# Interface mutations in a nanobody designed against a GreA/GreB family elongation factor

The nanobody covers a surface of helices, strands and loops on a GreA/GreB family elongation factor from Alcanivoracaceae, where exposed hydrophobic side chains lie among polar and charged ones. All structures and effects on binding described here are predicted by computation, and none has been measured experimentally.

Target sequence: MVRKYAVRNPCCFPPGPGEISAVLGKLEALNHADGEPRASVGTIVRMEDLLSGEQGFFQLVWPDDAAPEQDRLSILSPLGAALLGARCGDEVTVTLFGCRCDFRVLALREARPPEDSAVPS

Starting nanobody sequence: QLQLVESGGGLVQAGGSLRLSCTASGSPRLMGWFRQGPGKEREFVAVIFIKGGSKYYVDSVKGRFTISRDNAKNTLYLQMNSLKSEDTAVYYCAAVPPGSYSGYLYWGKGTRVTVSS

Predicted complex (target, then binder):
């Protein structure tokens, strides 16, 4: 599922300023969020394509760490940006080359922090 | 803890240039410049994703502003050319620390830029 969309419909065009601003806003909001877990950078998201019923997963990553063939999806990609901040049970809609794609977030798994991962301490 | 120190602001005539600097401790994943004009909300100006070097600008500054980073000095720059009165604002450096899963943006205290017409 994810590899199919990433390979067949490359979202390679650079994001515009509006898309950048939205992602930056989501990142800021996530730092102040309390309550239910939300997808953030490093989160492994399991999801279902609502049309086909196919399930898949990928990890949200920084753009420089993107590797769609290894299930690592940039937060600047259309799907990655839409998933940023999503909760379990949320439905997410993206348009990829004129195709509307609807997904449901089934599970969020906490990524293990890498050795150099830091929240201000 | 990530620390951000801006400098380079000042008063300049329209059409002039300024270069802002921001020194960050550590190796951030993302750095950028935001600005807040009088009576306005803070807005994105330019960002750079450090590892890959990808740069993004708000449309109103494209072709006039250039973001860059000197990795050896851990210093972020914003070269601002062809300044307009609309560019008057407090400019803030922002950064995301290395390895952050939350993507928390740290903010500097800001440096004032005033463009006189």
């Amino acid at each position: 599922m994810v590899r199919k969309y990433a390979v067949r419909n490359p979202c390679c065009f650079p994001p515009g300023p509006g898309e950048i601003s939205a992602v930056l806003g989501k990142l800021e909001a996530l730092n102040h969020a309390d309550g239910e877990p939300r997808a953030s950078v490093g989160t492994i998201v399991r999801m279902e394509d609502l049309l086909s019923g196919e399930q898949g997963f990928f990890q949200l990553v920084w753009p420089d760490d993107a590797a769609p063939e290894q299930d690592r999806l940039s937060i600047l990609s259309p799907l990655g940006a839409a998933l940023l901040g999503a909760r379990c049970g949320d439905e997410v809609t993206v348009t990829l080359f004129g195709c509307r794609c609807d997904f449901r977030v089934l599970a969020l798994r906490e990524a293990r922090p890498p050795e150099d991962s830091a929240v201000p301490s | 803890q990530l620390q951000l120190v801006e400098s380079g602001g000042g008063l300049v005539q329209a059409g002039g240039s300024l270069r802002l600097s921001c020194t960050a401790s550590g190796s951030p994943r993302l750095m950028g410049w935001f600005r807040q004009g009088p009576g306005k909300e803070r807005e994105f100006v330019a960002v750079i994703f450090i590892k890959g070097g990808s740069k993004y600008y708000v449309d109103s500054v494209k072709g006039r502003f250039t973001i860059s980073r000197d990795n050896a000095k851990n210093t972020l720059y914003l070269q601002m050319n062809s300044l307009k009165s609309e560019d008057t604002a407090v400019y803030y450096c922002a950064a995301v620390p290395p390895g952050s899963y939350s993507g928390y943006l740290y903010w500097g205290k800001g440096t004032r830029v005033t463009v006189s017409s």

Residues are numbered sequentially along each chain, without an antibody numbering scheme. Each mutant is made from, and compared with, the working design, meaning the best sequence up to that point.

## CDR2 and CDR3 in the starting interface

Y56K replaces a binder tyrosine on the flank of CDR2 that rests against target Pro15, Ile20 and Leu76. The mutation is computed to be unfavorable. The mutant cannot be placed reliably on the target, so its contacts are unknown, but a flexible, charged lysine is probably a poor substitute for a ring on this nonpolar patch.

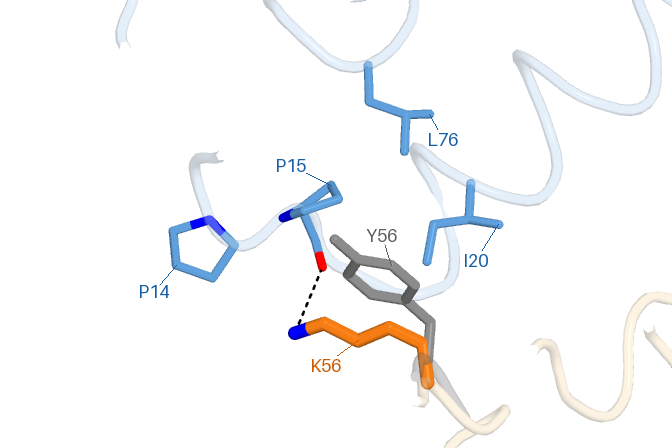
Y56K is shown beside target Pro14, Pro15, Ile20 and Leu76, with the old side chain in gray, the new one in orange and target residues in blue. The close-ups each come from a single predicted structure, whose polar contacts are dashed; the text counts only contacts that most of the models share.

F49L/G52T alters CDR2, where Phe49 lies against target Trp62, Pro63 and Leu76 and the Gly52 backbone hydrogen-bonds to target Asp64. The pair is expected to hurt. Leu49 only grazes Leu76, and Thr52 has no lasting partner. Binder Arg29 and Leu30 gain contacts with target Asp64 and Trp62, respectively, but binder Lys51 loses its salt bridge to target Asp65, and binder Tyr56 leaves Pro15 and Leu76. Reduced hydrophobic coverage is a plausible cause, although the two mutations cannot be judged separately.

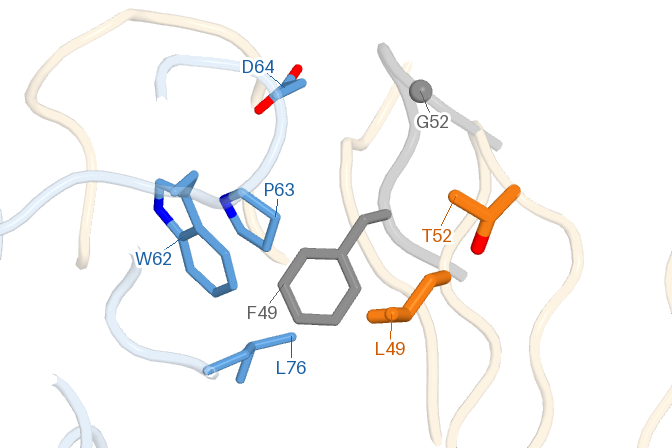
F49L/G52T is shown with target Trp62, Pro63, Asp64 and Leu76.

In K51F, phenylalanine replaces the CDR2 lysine that lies against target Asp64, hydrogen-bonds to it through the backbone and pairs with target Asp65. This mutant is computed to be strongly unfavorable. No dependable binding geometry emerges, and a bulky nonpolar ring may be ill suited to a site beside carboxylates that need water or polar partners.

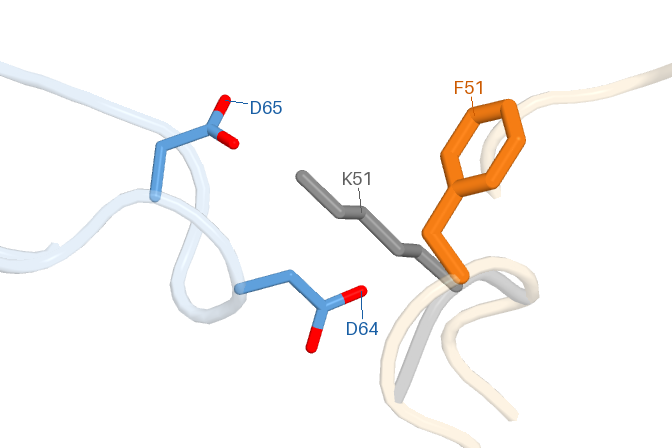
K51F is shown next to target Asp64 and Asp65.

S100L/L105N changes CDR3, where Ser100 lightly brushes target Val41 and Trp62, and Leu105 makes marginal contact with target Leu24, Glu28 and Asn31. Together the mutations are expected to hurt substantially. The resulting complex is uncertain, and such light original contacts explain neither the size of the loss nor which mutation causes it.

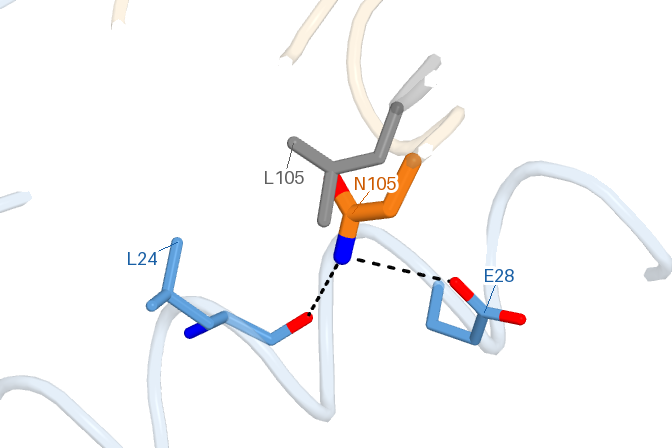
L105N is shown near target Leu24 and Glu28.

G52D puts an acidic side chain on the CDR2 glycine whose backbone hydrogen-bonds to target Asp64. It is computed to be strongly favorable and enters the working design. Asp52 itself makes no persistent contact with the target. Elsewhere, binder Arg29 gains a salt bridge to Asp64, binder Leu30 meets target Trp62, and binder Tyr101 hydrogen-bonds to target Gln59. Binder Lys51 gives up its bridge to target Asp65, and binder Tyr56 leaves target Leu76. The benefit therefore appears indirect, perhaps arising from loop shape. Much of this rearrangement also occurs in F49L/G52T, so the contacts explain the gain only in part.

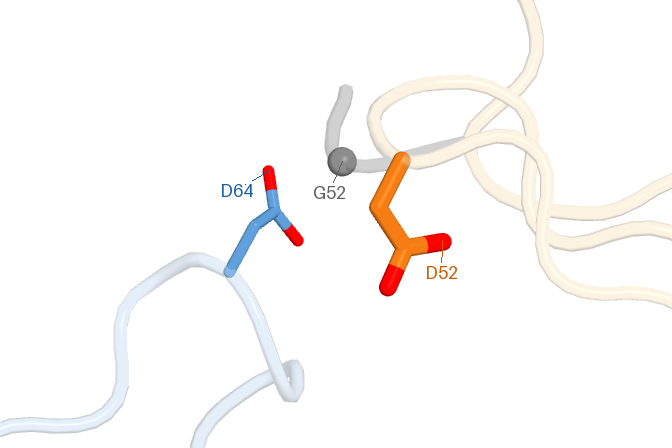
G52D is shown with target Asp64.

## The edge of CDR1

L30V shortens a binder leucine that touches target Leu24 and Trp62 in the working design. The mutation is expected to hurt considerably. The mutant has no trustworthy placement, but the shorter, beta-branched valine may fail to span these hydrophobic residues or may disturb the nanobody's own packing.

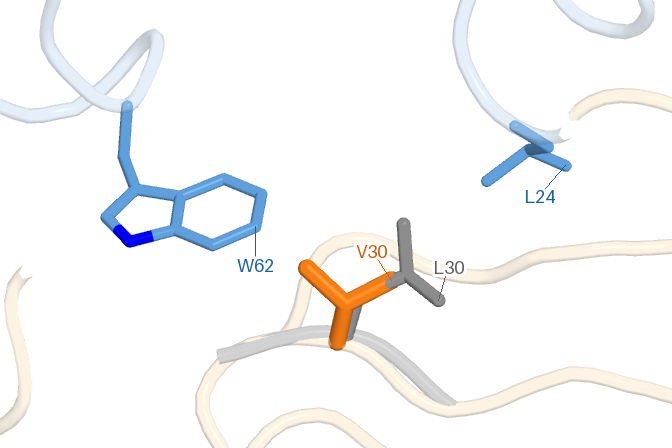
Binder mutation L30V is shown with target Leu24 and Trp62.

## CDR3 and the CDR2 phenylalanine

G103L/Y104H changes adjacent CDR3 residues. Gly103 skims target Leu27, Asn31, Val41 and Trp62, while Tyr104 leans on Asn31. The combination is computed to be highly unfavorable. Without a reliable model of the complex, the loss could reflect the shape of the leucine, the removal of the tyrosine or both.

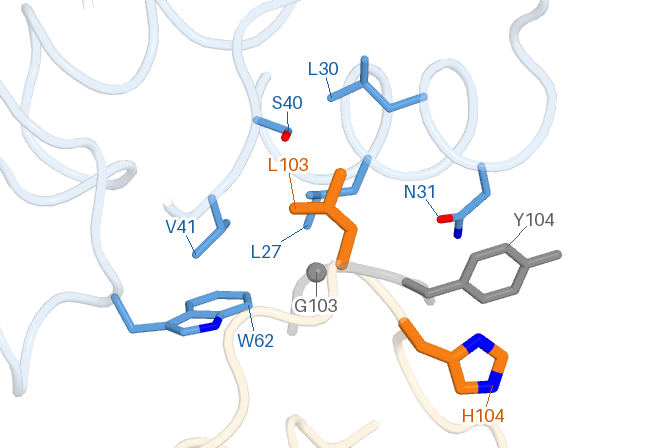
G103L/Y104H is shown among target Leu27, Leu30, Asn31, Ser40, Val41 and Trp62.

Y101L/S102Y moves an aromatic ring one place along CDR3. Tyr101 lies over target Gly42, Gln59, Ala111 and Arg112 and hydrogen-bonds to Gln59, while the Ser102 backbone hydrogen-bonds to target Trp62. This mutant is expected to hurt markedly. Leu101 makes only glancing contact with target Val41, Gly42 and Ala111, and Tyr102 touches and hydrogen-bonds to target Glu110. Binder Leu105 gains contact with target Glu28, but binder Arg42 loses its salt bridge there and binder Leu30 leaves Trp62. The relocated ring apparently cannot replace the original interactions.

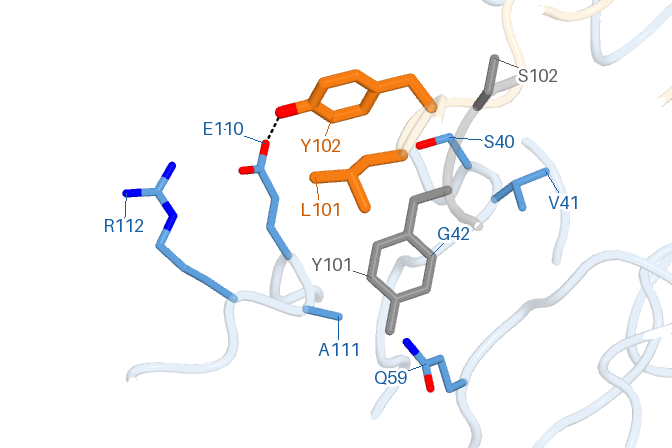
Y101L/S102Y is shown with target Val41, Gly42, Gln59, Glu110, Ala111 and Arg112.

Y101D exchanges the same binder tyrosine, the partner of target Gly42, Gln59, Ala111 and Arg112, for a small acid. The exchange is computed to be unfavorable. Asp101 finds no stable partner, and binder Leu30 and Ser102 both lose their interactions with target Trp62. A short carboxylate probably cannot cover the surface that the ring occupies.

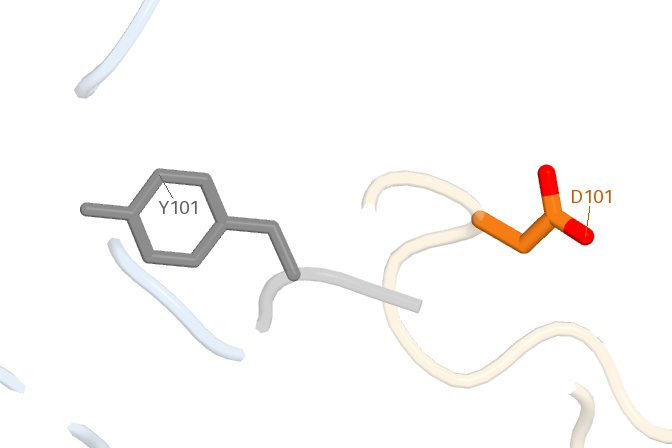
Y101D is shown with the old binder superimposed on the new pose, and no target residue is close enough to be drawn.

F49Y adds a hydroxyl to the CDR2 ring that contacts target Trp62, Pro63 and Leu76. The addition is expected to hurt greatly. Tyr49 keeps Trp62 and Pro63, reaches target Phe13 and Asp64 and hydrogen-bonds to the latter, but loses Leu76. Satisfying the hydroxyl may draw the ring out of its nonpolar seat, although the contacts hardly account for so large a penalty.

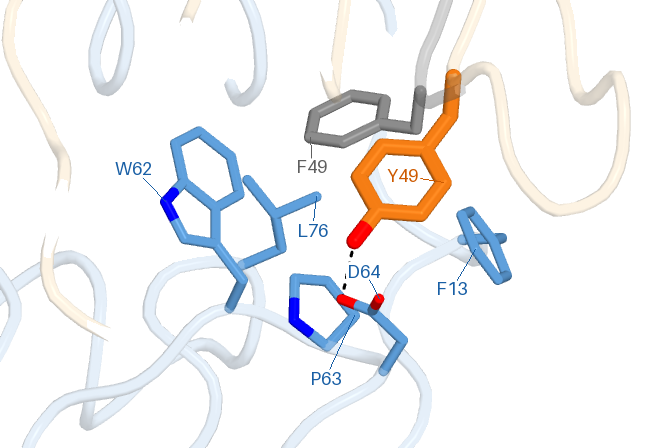
F49Y is shown among target Phe13, Trp62, Pro63, Asp64 and Leu76.

With Y104K, lysine takes the place of the CDR3 tyrosine lying against target Asn31. The result is computed to be very unfavorable. Lys104 still touches Asn31, and binder Asp59 gains contact with target Pro17. However, binder Leu30 leaves target Trp62, and binder Tyr101 loses its contact with target Gly42 and its hydrogen bond to target Gln59. These remote losses suggest that the ring at position 104 helps to position CDR3.

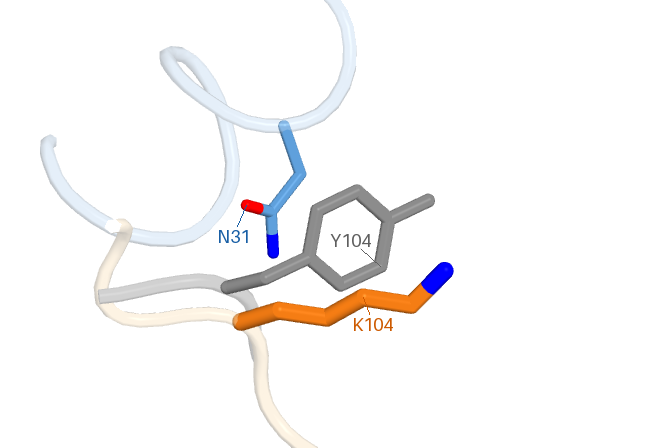
Y104K is shown beside target Asn31.

Y101H/S102D replaces both the binder ring that covers target Gly42, Gln59, Ala111 and Arg112 and the serine whose backbone bonds to target Trp62. The double mutant is expected to hurt severely. His101 holds no consistent contact, and Asp102 only brushes target Leu27 and Ser40. This part of the loop seems to disengage, though neither mutation can be singled out.

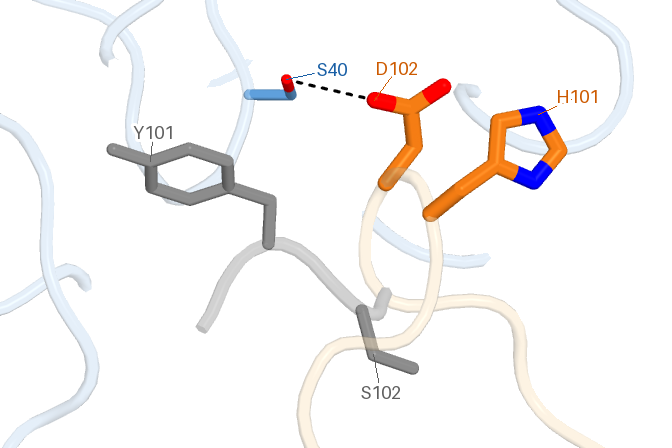
Y101H/S102D is shown near target Ser40, with the old binder superimposed on the new pose.

Y101I substitutes a branched aliphatic side chain for the binder tyrosine spanning target Gly42, Gln59, Ala111 and Arg112. It is computed to be strongly unfavorable. Ile101 rests against target Pro113 instead, binder Leu30 and Ser102 lose target Trp62, and binder Phe44 loses target Pro17. Hydrophobicity alone appears insufficient at a site that suits a flat ring with a polar tip.

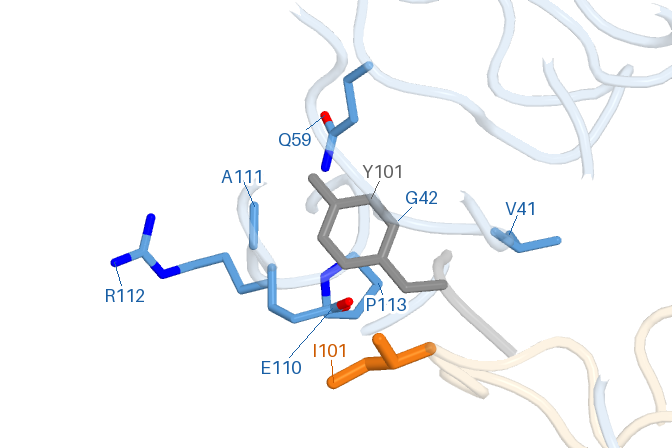
Y101I is shown with target Gly42, Gln59, Ala111, Arg112 and Pro113.

G103F places an aromatic ring on the CDR3 glycine that sits at the limit of contact with target Leu27, Asn31, Val41 and Trp62. The mutation is expected to help, and it joins G52D in the working design. Phe103 settles against target Leu30, Ser40 and Val41, while binder Tyr56 regains target Leu76. The ring probably fills a largely nonpolar space that glycine leaves empty. The contrast with G103L/Y104H could reflect either side-chain shape or the retention of binder Tyr104.

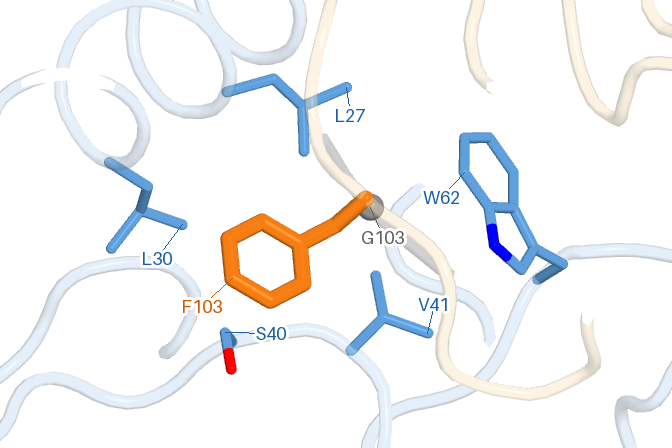
G103F is shown among target Leu27, Leu30, Ser40, Val41 and Trp62.

## The charged rim and neighboring aromatic sites

S100E introduces an acid at a CDR3 serine that now touches target Pro114. The mutation is computed to be essentially neutral, and the working design stays as it is. Glu100 forms a salt bridge with target Arg72, while binder Tyr101 loses contact with target Pro113. That loss, or the cost of removing water from the charged groups, may offset the new ion pair.

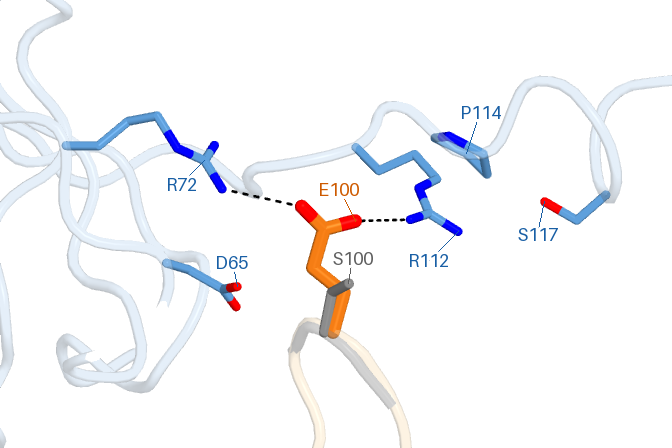
S100E is shown with target Asp65, Arg72, Arg112, Pro114 and Ser117.

Y101R replaces the binder tyrosine that now covers target Gly42 and Ala111 through Pro114 and hydrogen-bonds to target Gln59. Arginine here is expected to hurt substantially. It forms a salt bridge with target Glu110 but reproduces none of the ring's contacts, which suggests that an ion pair is a poor trade for broad packing at this site.

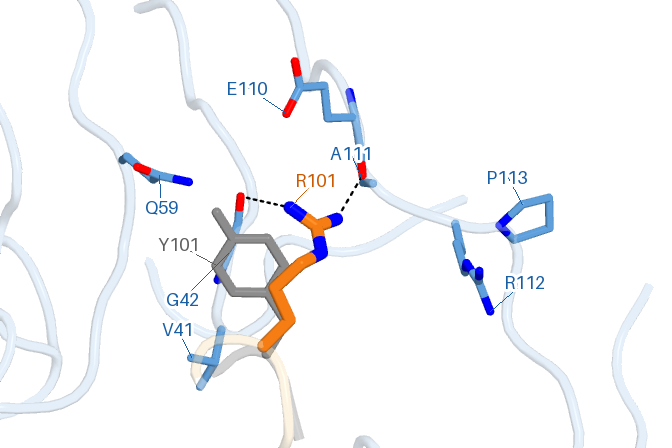
Y101R is shown with target Gly42, Gln59, Glu110, Ala111, Arg112 and Pro113.

K51G/S100E removes the CDR2 lysine side chain that lies against target Asp64 and again replaces the CDR3 serine next to target Pro114. The pair is computed to be favorable, and both mutations are carried forward. Gly51 scarcely contacts Asp64, while Glu100 bridges to target Arg72 despite lying near the like charge of target Asp65. Because S100E alone is neutral in the same background, the gain points to K51G, either by itself or in concert with Glu100. Glycine may ease the CDR2 turn, but the contacts do not establish a reason.

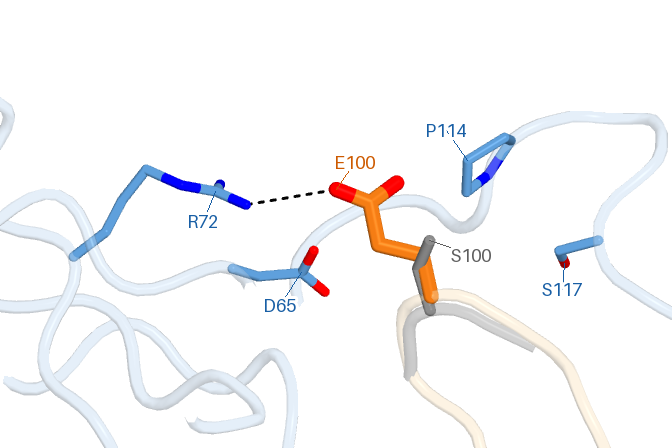
S100E is shown beside target Asp65, Arg72, Pro114 and Ser117.

F49W enlarges the CDR2 ring seated on target Trp62, Pro63 and Leu76. The mutation is expected to hurt. Trp49 retains those partners and adds target Ile20 and Ile75, but binder Tyr56 loses Leu76. The indole may crowd a patch that the two binder rings share, so that its wider reach comes at its neighbor's expense.

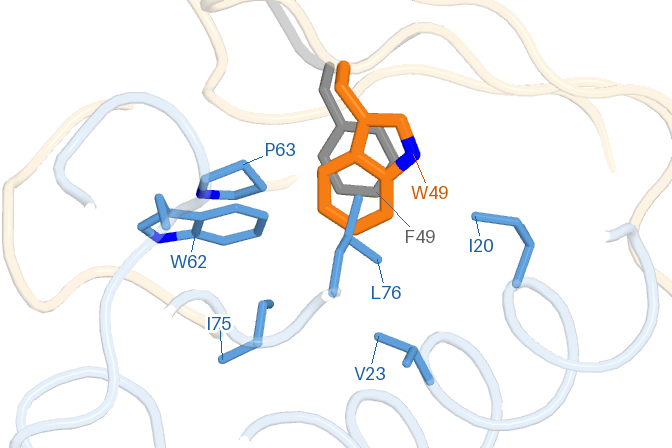
F49W is shown among target Ile20, Val23, Trp62, Pro63, Ile75 and Leu76.

G51R/Y104H changes the binder glycine that grazes target Asp64 and the binder tyrosine that rests on target Asn31. This mutant is computed to be highly unfavorable. Arg51 forms salt bridges with target Asp64 and Asp65, His104 touches and hydrogen-bonds to Asn31, and binder Trp107 gains a hydrogen bond to target Glu28. These added polar contacts do not explain the outcome. Loss of the tyrosine would be consistent with the other mutants at position 104, but loss of the glycine may also contribute.

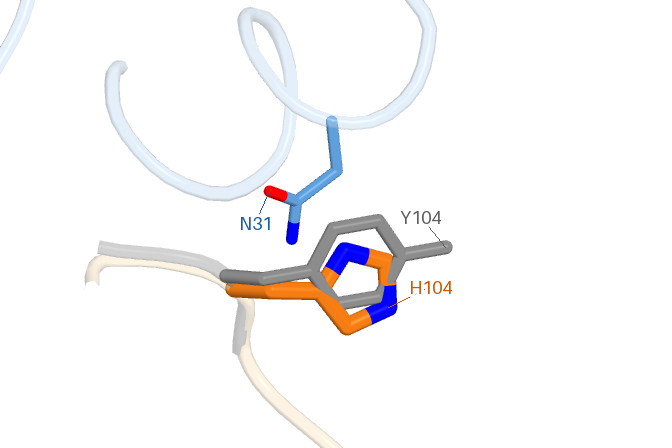
Y104H is shown next to target Asn31.

## The interface as a whole

The best design of the series carries K51G/G52D/S100E/G103F. It is computed to be far more favorable than the starting nanobody, and its interface is predicted with confidence.

Final nanobody sequence: QLQLVESGGGLVQAGGSLRLSCTASGSPRLMGWFRQGPGKEREFVAVIFIGDGSKYYVDSVKGRFTISRDNAKNTLYLQMNSLKSEDTAVYYCAAVPPGEYSFYLYWGKGTRVTVSS

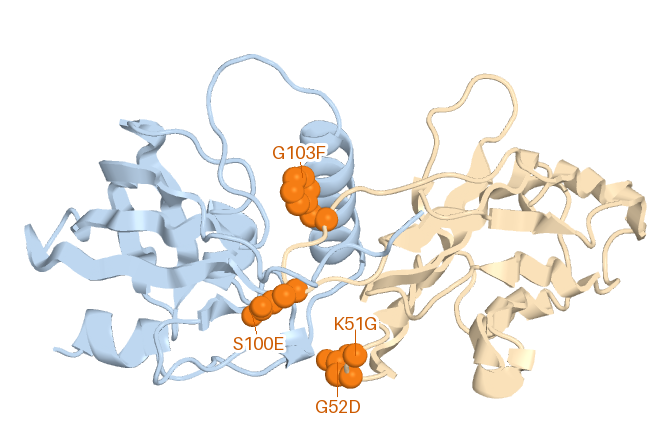
The whole final complex is shown with the target in pale blue, the binder in pale orange and the side chains that differ from the start as orange spheres.

The predictions favor a binder that covers this target with closely fitted aromatic and aliphatic side chains. Binder Arg29, Leu30, Phe49 and Val96 gather around target Trp62, which also hydrogen-bonds to the backbone of binder Ser102. Binder Phe34, Phe44 and Tyr56 cover the mostly nonpolar face running from target Pro15 to Leu24. In CDR3, the preferred residues are tyrosine at 101, against target Gly42, Gln59, Ala111 and Arg112; phenylalanine at 103, against target Leu30, Ser40 and Val41; and tyrosine at 104, against target Asn31.

At the rim, binder Arg29 pairs with target Asp64 and Asp65, and binder Arg42 with target Glu28. Glutamate at binder position 100 is tolerated opposite target Arg72, with no predicted benefit on its own. In the CDR2 turn, the predictions favor glycine at 51 and aspartate at 52, although neither makes appreciable contact with the target.

The predictions argue against shortening binder Leu30, making Phe49 smaller, larger or more polar, placing phenylalanine at 51, or replacing the tyrosines at 56, 101 and 104. On this surface, a new salt bridge or hydrogen bond is not expected to repay the loss of a well-seated aromatic ring.